Client: What is the target, and where does the binder sit on it?

Consultant: It is a bacterial protein containing a type 11 methyltransferase domain. The site is mostly helical, with some loop residues, and mixes nonpolar patches with charged and polar side chains. All structures and binding outcomes here are computed, and none has been tested by experiment.

Client: Here is the target sequence: MSLYEDKLFPVLLNWATRPVYRDRQRLLAQATGRVLELGVGTGANFPFYSPAATEIHGIEPAGGLLALAHDSAQQCVAPERFHIQEGDAQQLPYPDQHFDTVIACLVFCTIPDPNQAAQEAFRVLKPGGSLLSLEHVLSERPWIQRLQKTLNPAWKPLACGCQLTRDTARIFQRAGFQADTARQHRHPKLPAFAGELYEGRLLRP

And the starting nanobody, numbered sequentially along its chain: QLQLVESGGGLVQAGGSMRLSCAASRNLDIESMGWHRQAPGKQRELVAKIIEDFEEYADSVKGRFTISRDNTKNTVYLQMNSLKVEDTAVYYCAAKPYFDSRRYWGQGTQVTVSS

In silico complex, binder last:
């Protein structure tokens, strides 16, 4: 891991995601039961889980972030419910139909094979369980889409692999999820190229 | 290089009230501020935390304690009402700035609740 990825990027990530703070708060408050969070990063989401989330399991591929995520968990109410480990969302170390809730919060833009990760998320989620999404997506508006495609080559290396051009809603649909409250919208506090979000709940039938 | 200065601790009778304050030494953009406490022989535990305007409280203090912050002074407050003897502890201020991954801690202030 480069110094940028281990030291500087976590600080930049926390600062850059500040405008979606309330969106994260609203999303994570919906998590119940045994929860899996894909790509926990620095653990910025951990304070927003309610007591209804009785276990919170987290997967993070970047070893440099795990110490920050563990620290974040220790600073929460009921820190014993957090179980954070290094891992890959493309090959989850969990049995089928294990979780009540899976969280995909600003993570699918960075996964090398997002279709495989969506299939794994579907596999580990119980029937009737929820996938809670807050993800950057490719805009349906042509001029924003052109802006996203133009900026993506420079954005991707600076954002440690995050791609502005993914159609994550379709990725979830192909994996078998059905949108419940999940909708695409533009976030008013983000730049147009980064402000297209797919936010809400999807269900595993 | 963020220093946190706590004030307001001391001795108080059970049922009484006390207000702690904690000021950051620099006017920096701070992500979260909070209070932890450590009673003798126990581990340090979260009492209350505020992230922007989101407040989180330990179950043992809900309804009795209120956290607030003044972002213009980078100061966090803990209003403690209906104090109990089991609230006796050293209370530590914590802050995490946006510029840095680390949490910074104050030196602690003693709160003693007598029956």
């Amino acid at each position: 891991m480069s110094l940028y990825e281990d030291k500087l990027f976590p600080v930049l990530l926390n600062w850059a995601t500040r405008p979606v703070y309330r969106d994260r708060q609203r999303l994570l408050a919906q998590a119940t039961g045994r929860v899996l969070e894909l790509g926990v990063g620095t653990g910025a989401n951990f304070p927003f889980y309610s007591p209804a989330a009785t276990e919170i399991h987290g997967i993070e591929p970047a070893g440099g972030l795990l110490a920050l995520a563990h620290d974040s968990a220790q600073q929460c109410v009921a820190p014993e419910r957090f179980h954070i480990q290094e891992g890959d969302a493309q090959q989850l170390p969990y049995p089928d139909q294990h979780f009540d809730t899976v969280i995909a919060c600003l993570v699918f833009c960075t996964i090398p094979d997002p279709n495989q990760a969506a299939q794994e998320a579907f596999r580990v989620l119980k029937p009737g369980g929820s996938l809670l999404s807050l993800e950057h997506v490719l805009s349906e508006r042509p001029w924003i889409q052109r802006l996203q495609k133009t900026l993506n080559p420079a954005w991707k290396p600076l954002a440690c692999g995050c791609q502005l051009t993914r159609d994550t809603a379709r990725i979830f649909q192909r994996a078998g999820f059905q949108a419940d409250t999940a909708r695409q919208h533009r976030h008013p506090k983000l730049p147009a190229f980064a402000g297209e979000l797919y936010e809400g709940r999807l269900l595993r039938p | 290089q963020l220093q946190l200065v706590e004030s307001g601790g001391g001795l108080v009778q059970a049922g009484g009230s006390m207000r702690l304050s904690c000021a950051a030494s620099r006017n920096l953009d701070i992500e979260s501020m909070g209070w932890h406490r450590q009673a003798p022989g126990k581990q340090r535990e979260l009492v209350a935390k505020i992230i922007e305007d989101f407040e989180e409280y330990a179950d043992s203090v809900k309804g009795r304690f209120t956290i607030s912050r003044d972002n213009t002074k980078n100061t966090v407050y803990l209003q403690m009402n209906s104090l109990k003897v089991e609230d006796t502890a050293v209370y530590y201020c914590a802050a995490k700035p946006y510029f840095d991954s680390r949490r910074y801690w104050g030196q602690g202030t003693q709160v003693t609740v007598s029956s």

The first step puts isoleucine in place of Glu31 and glycine in place of Asp53 in the binder. What happens?

Consultant: Glu31, in the CDR1 loop, grazes the target's Asn14, while Asp53, in CDR2, forms a salt bridge with the target's Arg22. The result is a predicted loss. The variant cannot be placed reliably, so the missing charge pair is only a plausible cause.

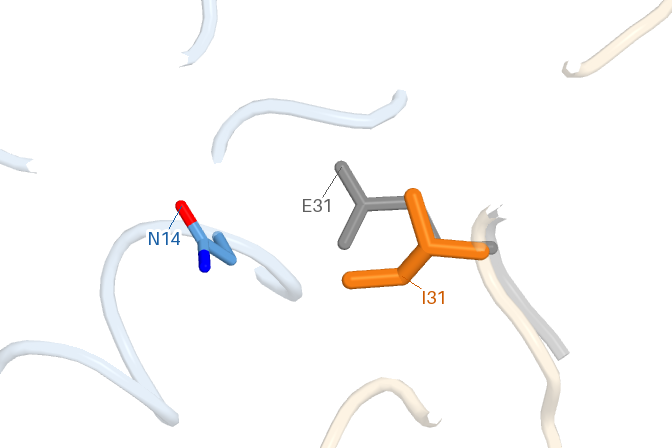
Isoleucine in place of Glu31, overlaid on the earlier pose near target Asn14, with the old side chain gray, the new one orange and target residues blue. Only one of the repeated predictions is pictured each time, with dashes for its possible hydrogen bonds; some don't hold up in repeat predictions, and the text doesn't count them.

Client: What about aspartate in place of Glu31, with histidine in place of Phe54?

Consultant: Glu31 has just that light contact, but Phe54, in CDR2, rests against the target's Gln25, Pro47 and Phe48, and its backbone hydrogen-bonds to target Tyr21. Predicted binding is reduced. No dependable pose emerges, though histidine may be too polar for that patch.

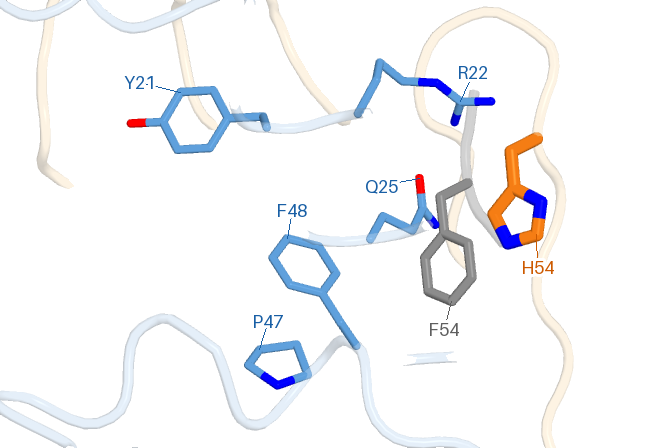
Histidine in place of Phe54, with target Tyr21, Gln25, Pro47 and Phe48.

Client: And leucine in place of Phe54, with lysine in place of Tyr98?

Consultant: Phe54 covers that same patch, and Tyr98, in CDR3, lies against the target's Trp15 and Arg18, hydrogen-bonding to the latter. This pair is predicted to impair binding. Its geometry is uncertain; lysine could be repelled by the arginine, but its effect cannot be separated from leucine's.

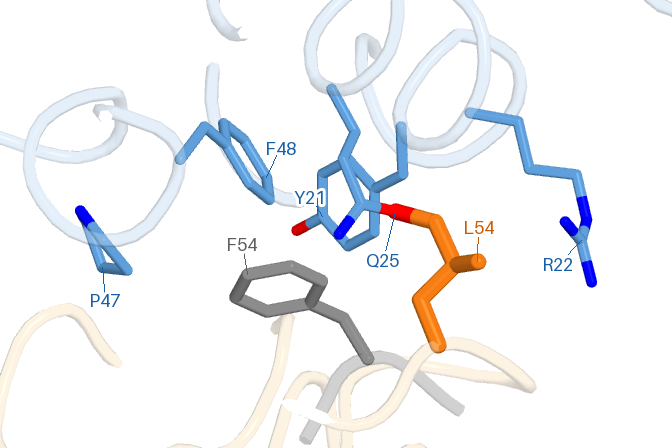
Leucine in place of Phe54, with target Tyr21, Gln25, Pro47 and Phe48.

Client: Suppose we have valine in place of Glu52 and methionine in place of Tyr98?

Consultant: Glu52, in CDR2, touches target Tyr21 and forms a salt bridge with target Arg18, which Tyr98 also contacts. The variant is predicted to bind more weakly. Its position is unresolved, but both mutations remove polar partners of that arginine, which may be the cost.

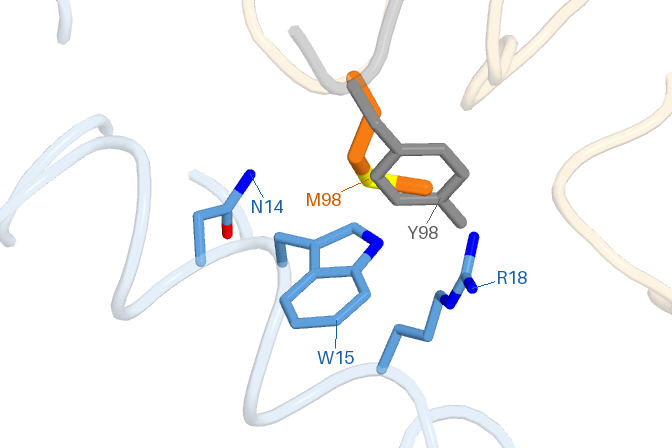
Methionine in place of Tyr98, beside target Asn14, Trp15 and Arg18.

Client: How does valine in place of Glu56 fare?

Consultant: Glu56, in CDR2, leans on the target's Val77 and hydrogen-bonds to its backbone. The mutation brings a large predicted gain and becomes the baseline, the design that subsequent steps build on and are compared with. Valine only brushes target Pro47 and Val77, so added packing hardly explains it. Perhaps the benefit is no longer having to strip water from a charge beside nonpolar residues.

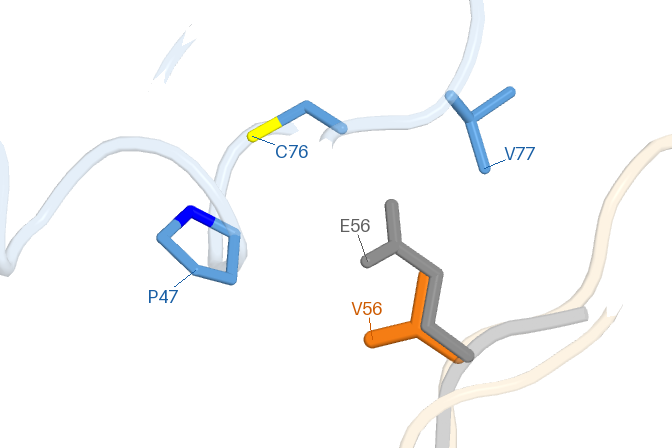
Valine in place of Glu56, near target Pro47, Cys76 and Val77.

Client: What does aspartate in place of Glu52 do?

Consultant: Glu52 still pairs with target Arg18 and touches target Tyr21. Shortening it is predicted to impair binding. Aspartate keeps the tyrosine contact but loses the salt bridge, suggesting that the same charge needs glutamate's reach here.

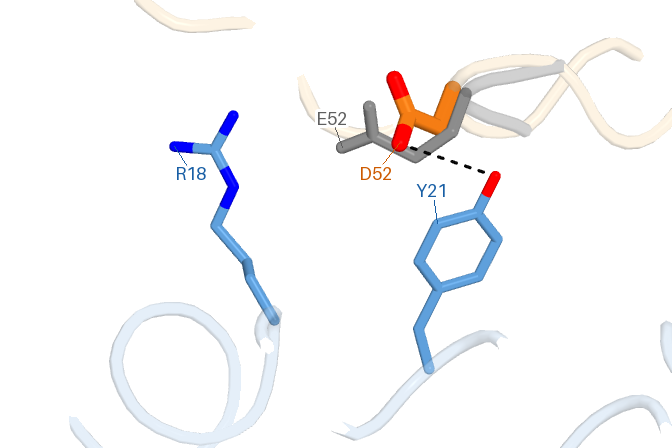
Aspartate in place of Glu52, with target Arg18 and Tyr21.

Client: And threonine in place of Asp29, plus leucine in place of Ser101?

Consultant: Asp29, in CDR1, forms a salt bridge with target Arg18, and Ser101, in CDR3, touches target Leu68. Predicted binding is improved, and both mutations join the baseline. Threonine scarcely reaches the arginine, but leucine spans the target's Pro10, Val11 and Leu68, and binder Phe99 now meets that valine too. Broader nonpolar contact may outweigh the lost bridge, although neither mutation is assessed alone.

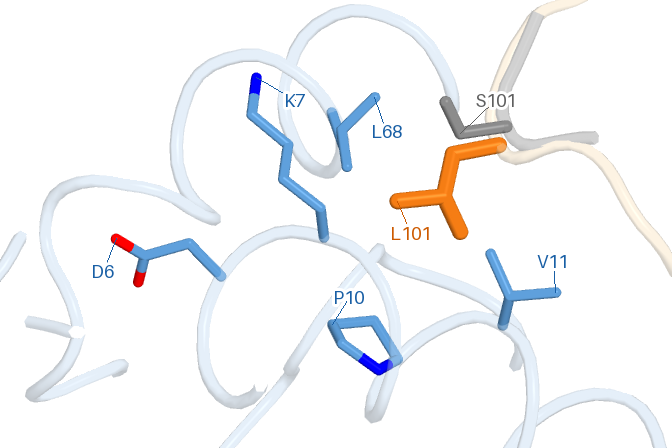
Leucine in place of Ser101, near target Pro10, Val11 and Leu68.

Client: What about leucine in place of Phe99?

Consultant: This CDR3 phenylalanine sits against the target's Val11 and Trp15. Predicted binding is essentially unchanged, so the baseline keeps Phe99. Leucine reaches both residues as well, which suggests that the contact does not need an aromatic ring.

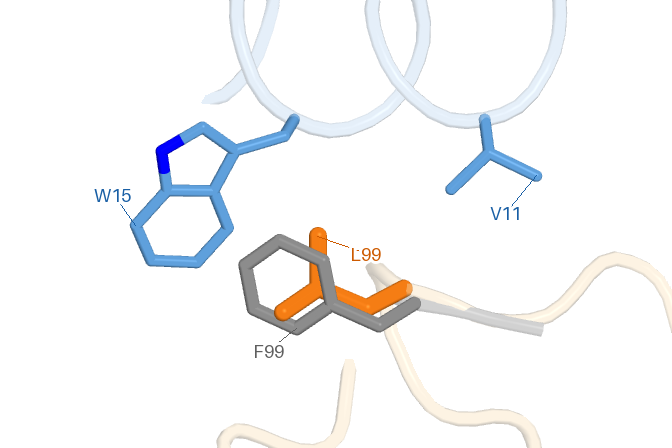
Leucine in place of Phe99, beside target Val11 and Trp15.

Client: How about isoleucine in place of Glu52, with aspartate in place of Tyr98?

Consultant: Glu52 retains its contacts with target Arg18 and Tyr21. Tyr98 lies along the target's Asn14, Trp15 and Arg18, with a backbone hydrogen bond to the asparagine. The predicted loss is large. Isoleucine touches both of glutamate's partners without the salt bridge, while aspartate pairs with the arginine but gives up tyrosine's other contacts. A new charge pair apparently cannot cover those combined losses.

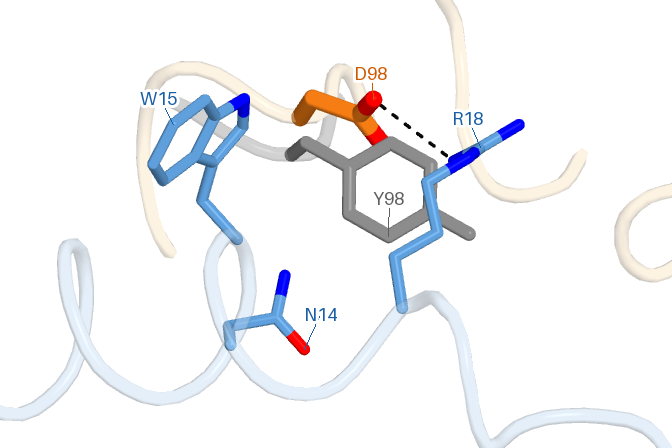
Aspartate in place of Tyr98, with target Asn14, Trp15 and Arg18.

Client: And methionine in place of Glu52, with serine in place of Pro97?

Consultant: Glu52 has the same two partners, and Pro97, in CDR3, just skims target Asn14. This variant is predicted to bind far more weakly. Methionine keeps only target Tyr21, and serine makes no lasting contact. Losing the salt bridge could matter, as could loosening a loop that proline stiffens.

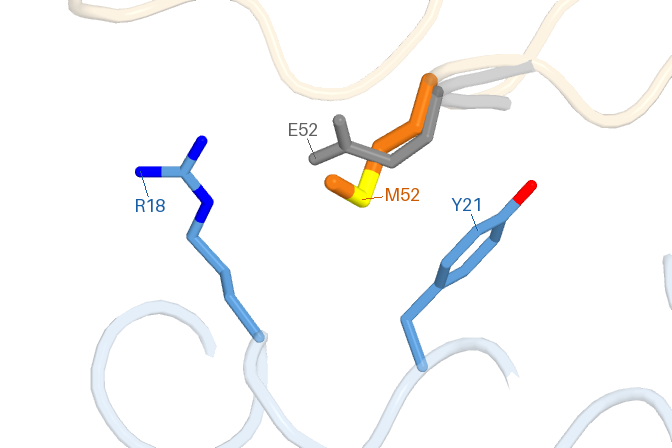
Methionine in place of Glu52, near target Arg18 and Tyr21.

Client: What comes of threonine in place of Lys49 and isoleucine in place of Phe54?

Consultant: Lys49, in CDR2, hydrogen-bonds to the backbone of target Gln75, and Phe54 at this point contacts target Gln25 and Phe48. Together the mutations are predicted to improve binding, and both enter the baseline. Threonine has no stable contact, while isoleucine fits against the target's Tyr21, Arg22, Gln25 and Phe48.

The neighbors shift too. Binder Glu31 and Ile51 gain contact with target Tyr21, and Glu31 moves its hydrogen bond there from target Asn14. Binder Asp53 loses its hydrogen bond to that tyrosine, and Glu52 loses its salt bridge, so that bridge seems dispensable in this arrangement. A better fit around the tyrosine may explain the gain, but neither mutation can take sole credit.

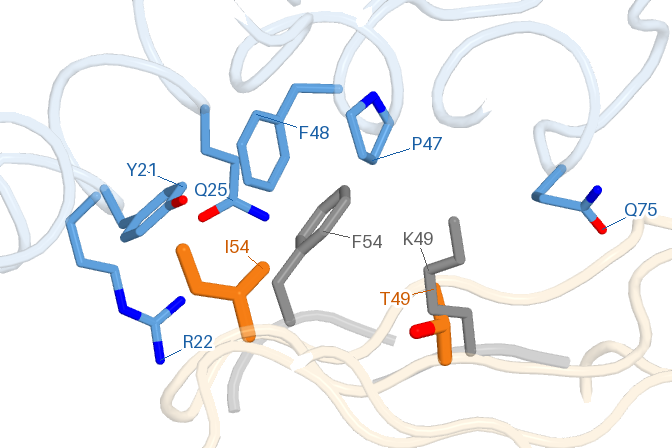
Isoleucine in place of Phe54 and threonine in place of Lys49, with target Tyr21, Arg22, Gln25, Phe48 and Gln75.

Client: What about tryptophan in place of Thr29, with glutamine in place of Lys96?

Consultant: Thr29 now rests on target Trp15, and Lys96, in CDR3, lightly touches target Asp71 and Ser72. Predicted binding is reduced. The larger tryptophan finds no additional partner, and glutamine grazes only the aspartate. Binder His36 trades packing for a hydrogen bond at target Gln75, and Leu101 picks up target Pro10. These contacts do not clearly explain the loss.

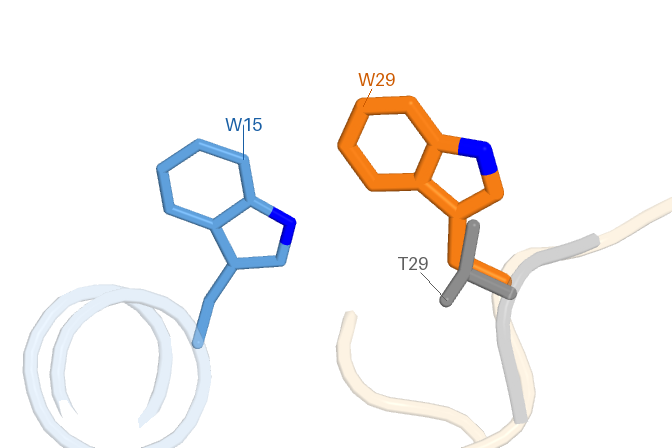
Tryptophan in place of Thr29, beside target Trp15.

Client: And methionine in place of Ile51, with phenylalanine in place of Tyr98?

Consultant: Ile51, in CDR2, nestles against the target's Tyr21, Pro47 and Phe48, while Tyr98 covers target Asn14, Trp15 and Arg18. A large predicted loss follows. Both replacements keep those partners, and binder Glu31, His36 and Glu52 even gain polar contacts, though His36 loses its packing. The contacts leave this unexplained; isoleucine's branched shape or tyrosine's hydroxyl might matter.

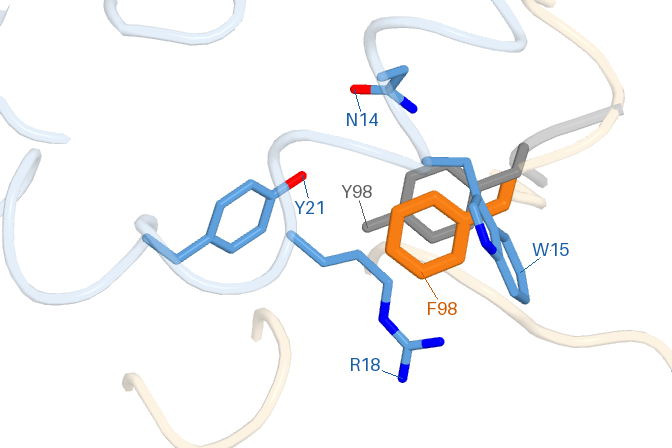
Phenylalanine in place of Tyr98, with target Asn14, Trp15, Arg18 and Tyr21.

Client: How do glutamate in place of Asp53 and tryptophan in place of Arg102 fare?

Consultant: Asp53 holds target Arg22 through a salt bridge and a backbone hydrogen bond, whereas Arg102, in CDR3, has no consistent target partner. Predicted binding is sharply reduced, with no trustworthy pose. The longer acid might misalign the bridge, or the bulky ring might disturb CDR3.

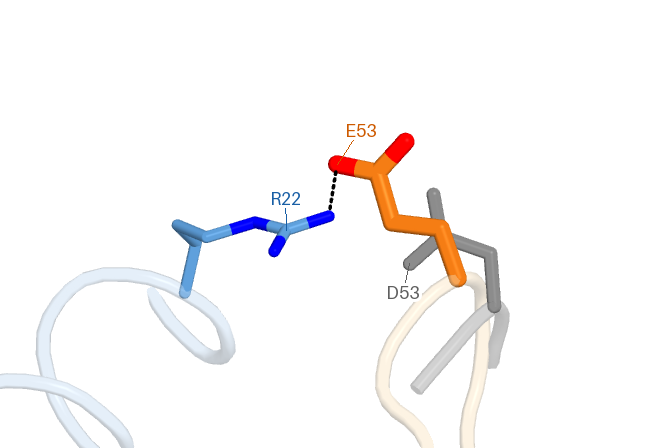
Glutamate in place of Asp53, near target Arg22.

Client: What about phenylalanine in place of Ile51, with aspartate in place of Ile54?

Consultant: Both isoleucines contact target Tyr21 and Phe48; Ile51 also meets target Pro47, and Ile54 target Arg22 and Gln25. The pair is predicted to impair binding severely. The variant has no reliable placement, but crowding by the ring and a charge on a largely nonpolar patch are both plausible causes.

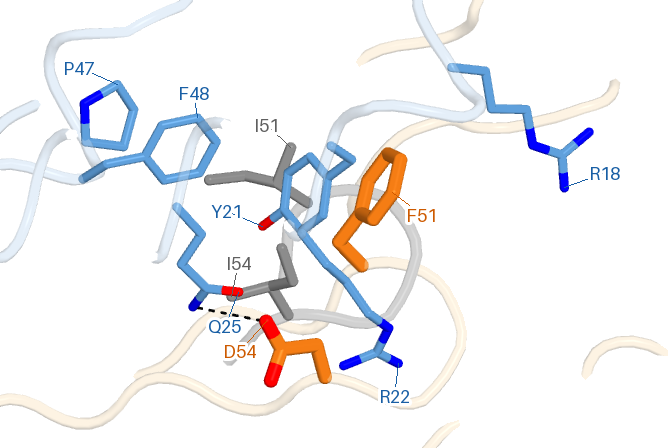
Aspartate in place of Ile54 and phenylalanine in place of Ile51, with target Tyr21, Arg22, Gln25, Pro47 and Phe48.

Client: Which design ranks highest overall?

Consultant: The one with threonine in place of Asp29 and of Lys49, isoleucine in place of Phe54, valine in place of Glu56 and leucine in place of Ser101. It is predicted to bind far more tightly than the start, with a confidently modelled interface.

Its sequence is: QLQLVESGGGLVQAGGSMRLSCAASRNLTIESMGWHRQAPGKQRELVATIIEDIEVYADSVKGRFTISRDNTKNTVYLQMNSLKVEDTAVYYCAAKPYFDLRRYWGQGTQVTVSS

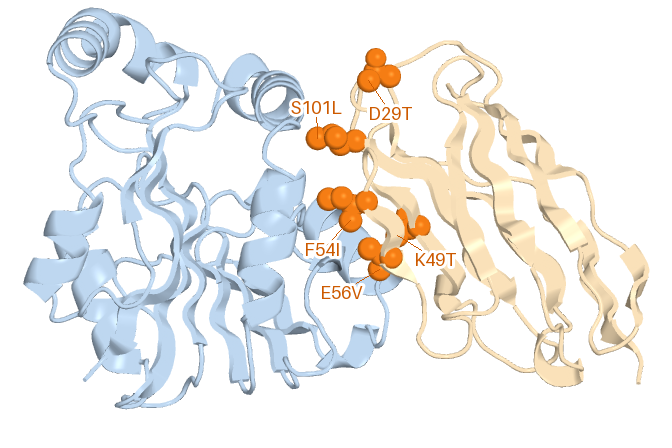
The whole final complex, with the target pale blue, the binder pale orange and side chains that differ from the start as orange spheres.

Client: So what does this target want from a binder?

Consultant: The predictions favor nonpolar contact in two areas. In CDR2, branched isoleucines at 51 and 54 cover the patch around target Tyr21 and Phe48, and valine rather than glutamate at 56 gives the clearest individual gain. In CDR3, Tyr98 lies across target Asn14, Trp15 and Arg18, Leu101 meets target Val11 and Asn14, and position 99 accepts phenylalanine or leucine.

Around these, the favored design pairs Asp53 with target Arg22, Arg103 with target Asp71, and Glu31 with target Tyr21. Glu52 lies against target Arg18 and Tyr21, and the binder's framework residues His36 and Trp105 rest on target Gln75.

The predictions argue against shortening Glu52 and, more tentatively because those mutations come in pairs, against polar residues at 54 or replacing Ile51, Asp53 or Tyr98. They also caution against chasing salt bridges and hydrogen bonds for their own sake, since every predicted gain here gives up at least one.